A minibinder against the endodeoxyribonuclease RusA

A lone histidine sits among the arginines, glutamates and aliphatic side chains of a largely helical surface on RusA, a crossover junction endodeoxyribonuclease from Alcaligenaceae. This surface was the target of a 70-residue minibinder.

Target sequence: MTVIELPFPPSVNSYWRSPNSGKLAGRTLISEKGRVYRADVLEVAARYRVPMIRGRVAVTIDAFMPDRRRRDLDNMLKALLDGLVHARVIEDDSLIDKLSIERCGMAPKGFVRVFINPIRNQEAS

Starting binder sequence: QNFKDKAEKELKKVLKKFKLDESYIKLLSEKSKEFIYKLIKKLKGYPVSKSQMEYLFKDYALADEELANQ

Co-folded model of the target and the binder:
């Protein structure tokens, strides 16, 4: 089991940007906040020597909110999971067979605690 | 100006060290090169894997390539 604490992720609306005009109009691109979050996750994973868990995984997320604002839990998921993939903590988000997220309280600036466990039915070929 | 040359030289060294495709350099914007350079300096002393380093360059090279095609 791997446990990692990460900065509170940007919402999905802040993670992507969609230009309204220009050559890229109608495209979904990663935002600057999204790039910074990916870099923050990589720094934590490298600093604490978090190994990559290969194959299928179960991911459990305890979310500590930064304030009392209403936030949908699913809006946190894209940045967080994308960050784990790009930091090479998990191979790909398509290999997550079980995903759970829970509001666990509040903390200044917020954070998430992520539990990652291998699923032993992964090796088929 | 000398910072841009220094950053690019350092990025080339890192790509060679990790045996990664050096062509990523020509796909990166100046902002992306500076961002990656600063991040790599923060990561000195940490055990960064080849795949972690490769994904770092991929993330910025692909996004910059899409912008350059407009």
């Amino acid at each position: 089991m791997t446990v990692i604490e990460l900065p509170f992720p940007p919402s999905v609306n802040s993670y992507w940007r969609s230009p309204n005009s220009g050559k890229l109009a109608g495209r979904t691109l990663i935002s600057e906040k999204g790039r910074v979050y990916r870099a923050d996750v990589l720094e934590v994973a490298a600093r604490y020597r978090v190994p990559m868990i290969r194959g299928r995984v179960a991911v459990t997320i305890d979310a500590f909110m930064p304030d009392r604002r209403r936030r949908d839990l699913d809006n946190m998921l894209k940045a967080l999971l994308d960050g784990l993939v790009h930091a090479r903590v998990i191979e790909d988000d398509s290999l997550i067979d079980k995903l759970s997220i829970e509001r666990c309280g509040m903390a200044p600036k917020g954070f998430v605690r992520v539990f990652i466990n291998p699923i032993r039915n992964q090796e088929a070929s | 100006q000398n910072f841009k040359d220094k950053a690019e030289k350092e990025l080339k060294k890192v790509l060679k060290k990790f045996k990664l495709d050096e062509s990523y350099i020509k796909l990166l914007s100046e902002k992306s090169k500076e961002f990656i350079y600063k991040l790599i300096k923060k990561l000195k002393g940490y055990p960064v894997s080849k795949s972690q380093m490769e994904y770092l360059f991929k993330d910025y090279a692909l996004a910059d390539e899409e912008l350059a095609n407009q």

In the starting model, the binder's fourth helix lay against target His86, Arg35, Arg38, Leu42 and Arg88, while its third helix and the following loop ran along the target from Val36 to Arg49. All structures and outcomes here came from computation, not from an assay. Each mutation was made in the best binder so far, called the parent, and judged against it.

The Phe35Asp mutant was predicted to bind the target worse. In the parent, Phe35 of the third helix rested on target Val36 and Ala39, whereas the mutant could not be placed reliably. A short carboxylate was probably a poor cover for this nonpolar patch.

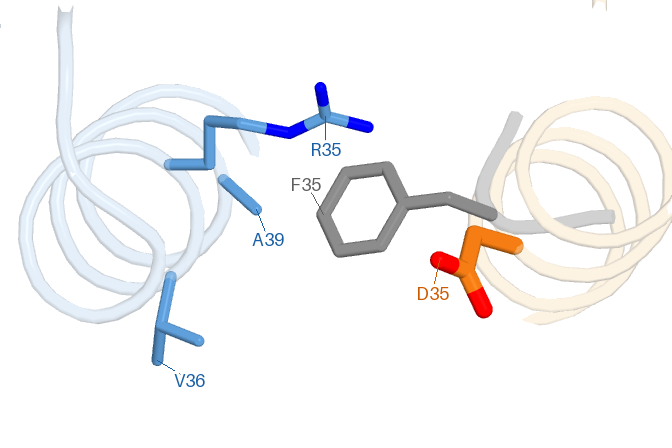
Phe35Asp, with the old side chain in gray, the new one in orange, and target Arg35, Val36 and Ala39 in blue. Dashes in these pictures mark polar contacts in a single prediction; some don't hold up in repeat predictions, and the text doesn't count them.

Predicted binding worsened with Tyr46Arg. The tyrosine, in the loop between the binder's third and fourth helices, had lain against target Ala46 and Arg47. The mutant's position was uncertain, but the exchange removed a flat ring and may have brought like charges together.

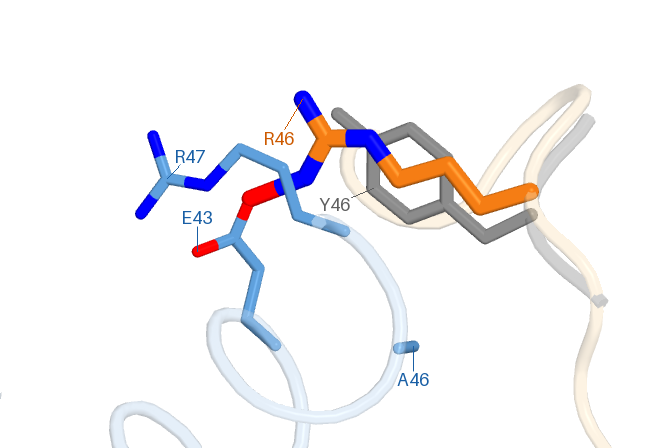
Tyr46Arg beside target Glu43, Ala46 and Arg47.

Phe35Met seemed to hurt binding in the model. The ring's contacts with target Val36 and Ala39 gave way to a poorly defined complex. Since methionine is also nonpolar, the result suggested that the patch rewarded the shape or rigidity of phenylalanine as well as its hydrophobicity.

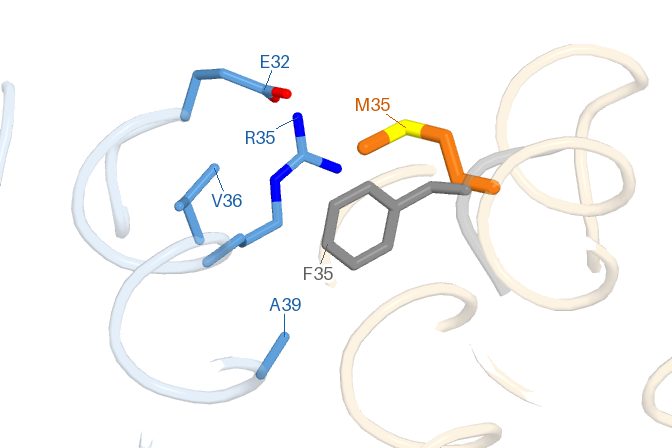
Phe35Met with target Glu32, Arg35, Val36 and Ala39.

Set against the parent, Asp59Leu was far inferior in computed binding. Asp59, on the binder's fourth helix, had formed a salt bridge with target Arg38 and a hydrogen bond to target His86. Leucine has a similar branched outline but can make neither interaction, which may be why no dependable arrangement emerged.

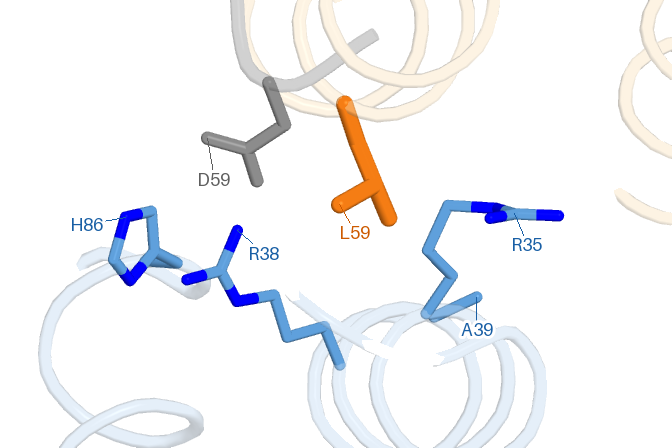
Asp59Leu among target Arg35, Arg38, Ala39 and His86.

The Val48Glu mutant was expected to bind much less strongly than the parent. Val48, in the binder's loop, had only grazed target Ala46, yet the mutant had no settled place on the target. So slight a contact did not explain the loss, although the valine may have helped to shape the loop.

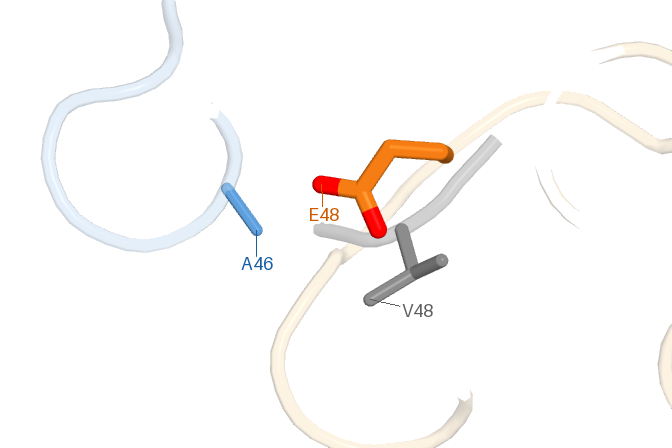
Val48Glu laid onto the parent's pose, near target Ala46.

The Gln52Lys mutant bound the target far worse in the prediction. Gln52 of the fourth helix had fitted against target Leu42 and Arg88 and hydrogen-bonded to the backbone of target Ala87. Lysine gave no trustworthy complex, perhaps because it replaced the neutral amide with a positive charge beside an arginine.

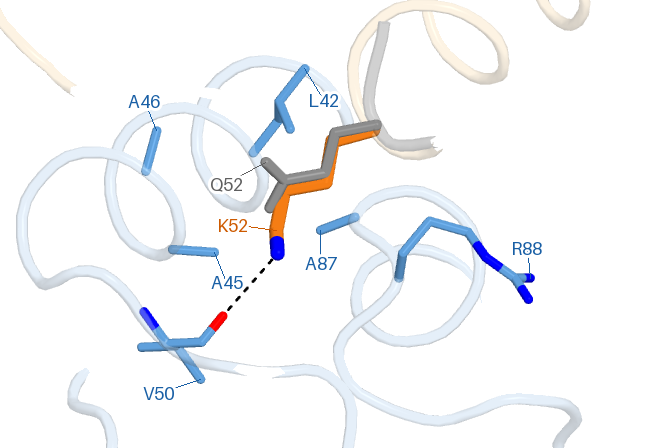
Gln52Lys with target Leu42, Ala87, Arg88 and their neighbors.

Modelled binding fell sharply with Tyr46Glu. An acid might have paired with target Arg47, but the model found no convincing way to seat this mutant. With both charges now disfavored, the likelier cause was loss of the ring that had covered target Ala46 and Arg47.

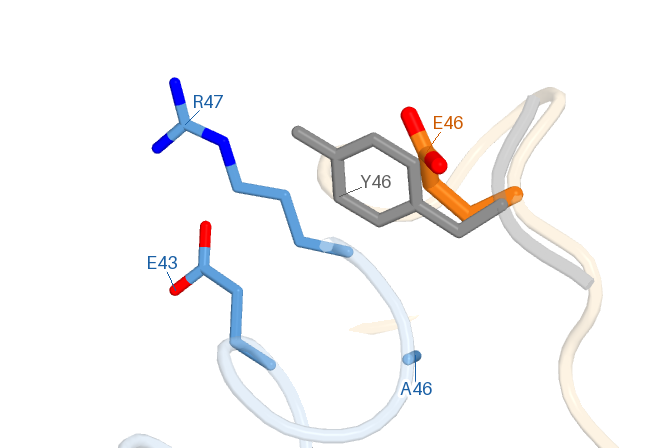
Tyr46Glu laid onto the parent's pose, with target Glu43, Ala46 and Arg47.

Gln52Phe appeared to damage predicted binding severely. A phenyl ring could in principle have packed against target Leu42, but it is bulky and cannot keep the glutamine's hydrogen bond to the backbone of target Ala87. The mutant's own contacts remained unresolved.

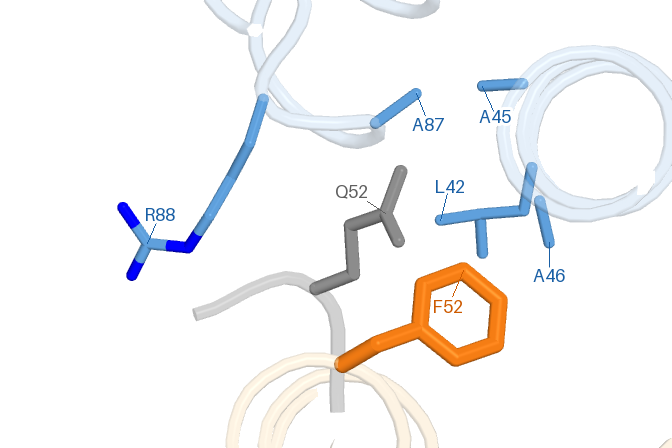
Gln52Phe beside target Leu42, Ala45, Ala46, Ala87 and Arg88.

Compared with the parent, Ala63Val was about equal in computed binding. Both side chains, on the fourth helix, merely brushed target Arg35, so there was apparently room for the extra methyl groups but little for them to cover. Elsewhere, binder Tyr46 gained a hydrogen bond to target Arg47 without evident benefit. The mutation was not kept.

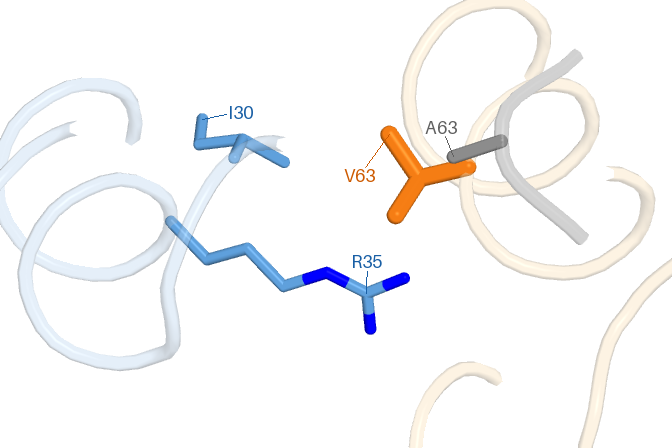
Ala63Val near target Ile30 and Arg35.

The Tyr46Asn mutant was predicted to bind less strongly than the parent. Its placement was doubtful, and a small amide would hardly span target Ala46 and Arg47 as the tyrosine had. A neutral replacement thus pointed the same way as the charged ones, toward a need for a broad aromatic face.

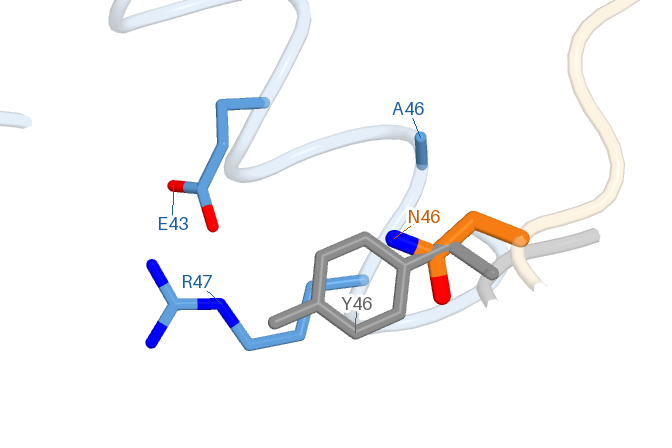
Tyr46Asn with target Glu43, Ala46 and Arg47.

The Gln52Met mutant was computed to bind the target far worse. Methionine approximates glutamine in length and flexibility and might have suited target Leu42, yet it yielded no well-defined complex. This implicated the amide and its bond to the backbone of target Ala87 more than side-chain size.

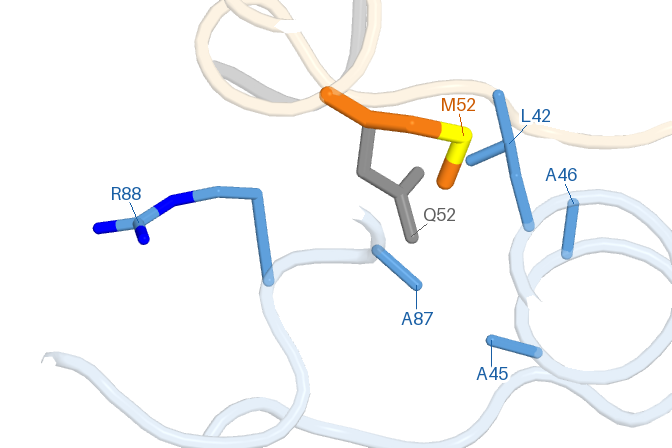
Gln52Met laid onto the parent's pose, with target Leu42, Ala45, Ala46, Ala87 and Arg88.

Predicted binding held with Glu66Met. Late in the fourth helix, the glutamate had skimmed target Leu24, Arg27 and Leu29, and the methionine made only glancing contact with that Leu29. The position seemed too peripheral for the change to matter, and the parent was retained.

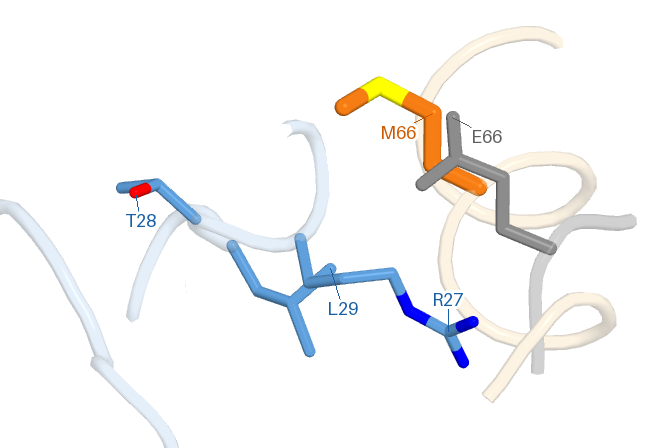
Glu66Met near target Arg27, Thr28 and Leu29.

Gln52Asp seemed, in the model, to hurt binding greatly. Aspartate is shorter than glutamine and lacks its hydrogen-bond donor, so it probably could not engage the backbone of target Ala87 in the same way. Any attraction to target Arg88 was not enough to give a credible complex.

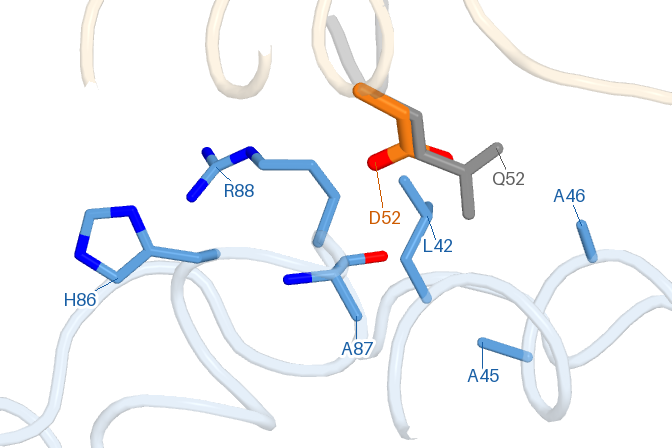
Gln52Asp laid onto the parent's pose, with target Leu42, His86, Ala87, Arg88 and their neighbors.

Set against the parent, Tyr55Asn proved superior in predicted binding. The tyrosine, on the fourth helix, had leaned on target His86 and Arg88. Asparagine gave up the arginine but stayed against His86, hydrogen-bonding to that residue's backbone while its own backbone also bonded to the histidine. The shorter side chain presumably allowed a closer polar fit. Elsewhere, binder Lys31 gained a salt bridge with target Glu32, and binder Leu56 lost contact with target Leu42. This mutant became the parent.

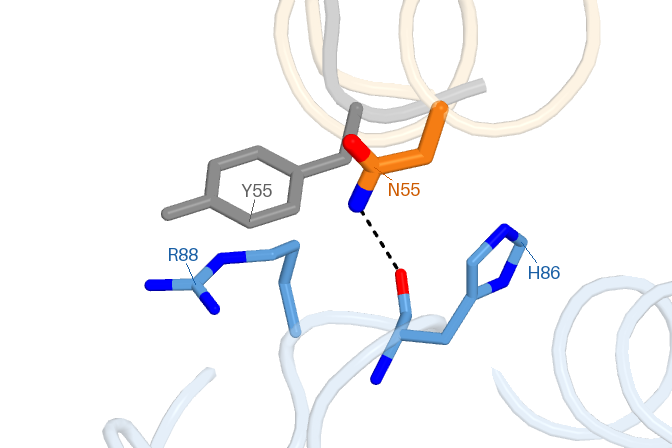
Tyr55Asn beside target His86 and Arg88.

The Ile40Leu mutant was expected to bind more strongly than its parent. Neither residue, in the third helix, touched the target consistently, so the contacts offered no explanation. Leucine favors helices more than isoleucine does and may have steadied the binder's fold. Ile40Leu+Tyr55Asn was carried forward.

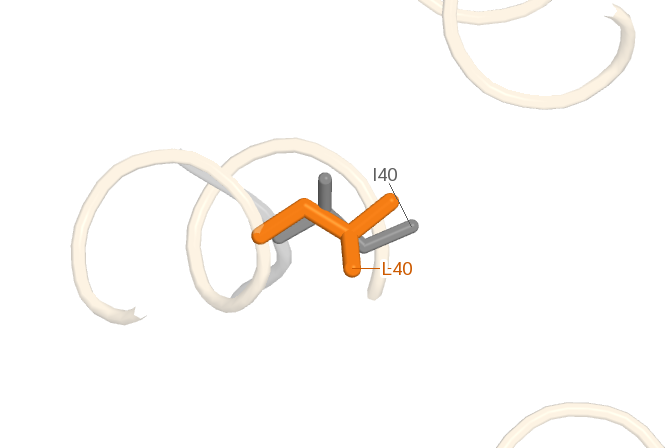
Ile40Leu, with no target residue close enough to be drawn.

The Asn55Tyr mutant was predicted to bind the target far worse. Restoring tyrosine brought back the packing against target Arg88 but removed the hydrogen bonds between this position and target His86, and binder Asp59 lost contact with target Arg35. Binder Asp64 gained a salt bridge with that arginine, and binder Leu39 and Gln70 met target Ala39 and Leu24, respectively. These additions did not compensate, which supported the importance of the asparagine's polar fit.

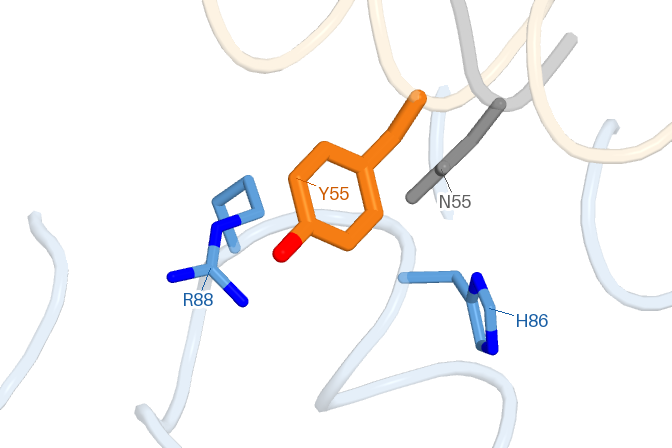
Asn55Tyr with target His86 and Arg88.

Computed binding worsened greatly with Asp59Trp. In this parent the aspartate had touched target Arg35, paired with target Arg38 and hydrogen-bonded to target His86, while the mutant could not be positioned with any certainty. The indole may have been too large, but the fault it shared with leucine was the missing carboxylate.

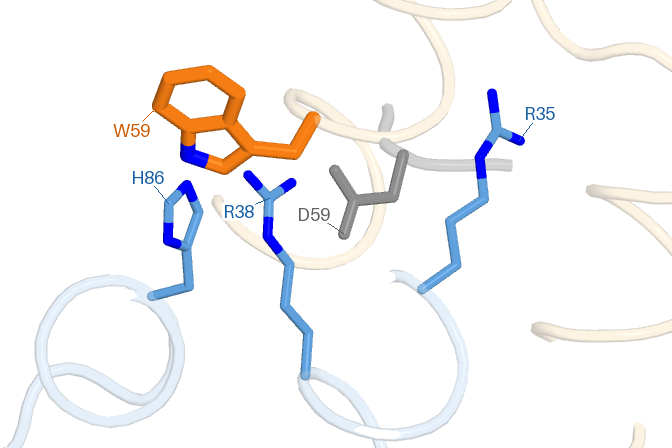
Asp59Trp among target Arg35, Arg38 and His86.

Asn55His appeared to cost much of the predicted binding. Histidine can donate and accept hydrogen bonds, yet no reliable complex replaced the one in which asparagine had held target His86. As with tyrosine, a ring probably could not match the geometry of the small amide, and binder Asn55 stayed.

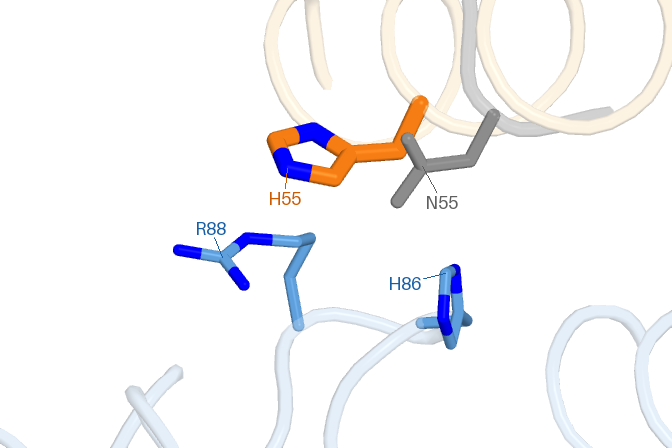
Asn55His beside target His86 and Arg88.

Compared with the parent, Tyr60Trp was far superior in modelled binding. The tyrosine, on the fourth helix, had rested on target Arg35 alone. Tryptophan kept that contact and extended to target Glu32 and Val36. Its larger ring system probably covered the valine and the aliphatic stems of the charged residues together. The mutation was kept.

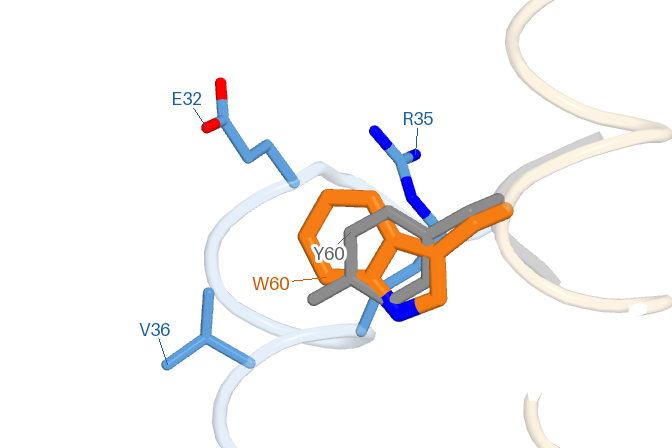
Tyr60Trp with target Glu32, Arg35 and Val36.

The best design overall was Ile40Leu+Tyr55Asn+Tyr60Trp. It was predicted to bind far better than the starting binder, and its interface was modelled with confidence.

Final binder sequence: QNFKDKAEKELKKVLKKFKLDESYIKLLSEKSKEFIYKLLKKLKGYPVSKSQMENLFKDWALADEELANQ

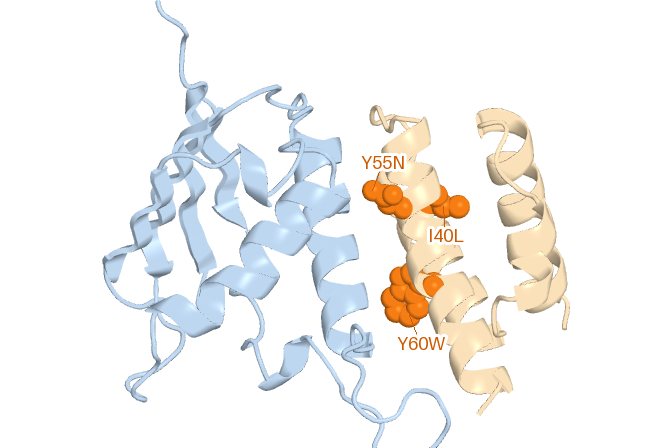
The whole final complex, with the target in pale blue, the binder in pale orange and the side chains that differ from the start as orange spheres.

The predictions favored a binder that met the region around target His86 with closely matched polar groups: Gln52 to reach the backbone of target Ala87, Asn55 to pair with the histidine, and Asp59 to engage both the histidine and target Arg38. They disfavored every replacement tried for Gln52, even one of similar size, as well as rings at binder position 55 and hydrophobic residues at 59.

Along the target helix from Glu32 to Arg47, the predictions favored aromatic side chains on the binder: Trp60 over target Glu32, Arg35 and Val36, Phe35 over target Val36 and Ala39, and Tyr46 over target Ala46 and Arg47. Nonaromatic substitutes at binder positions 35 and 46 fared worse, even where a charge looked complementary. With little or no direct contact, leucine was preferred to isoleucine at binder position 40 and valine to glutamate at 48, while added hydrophobicity at the peripheral positions 63 and 66 brought no predicted gain.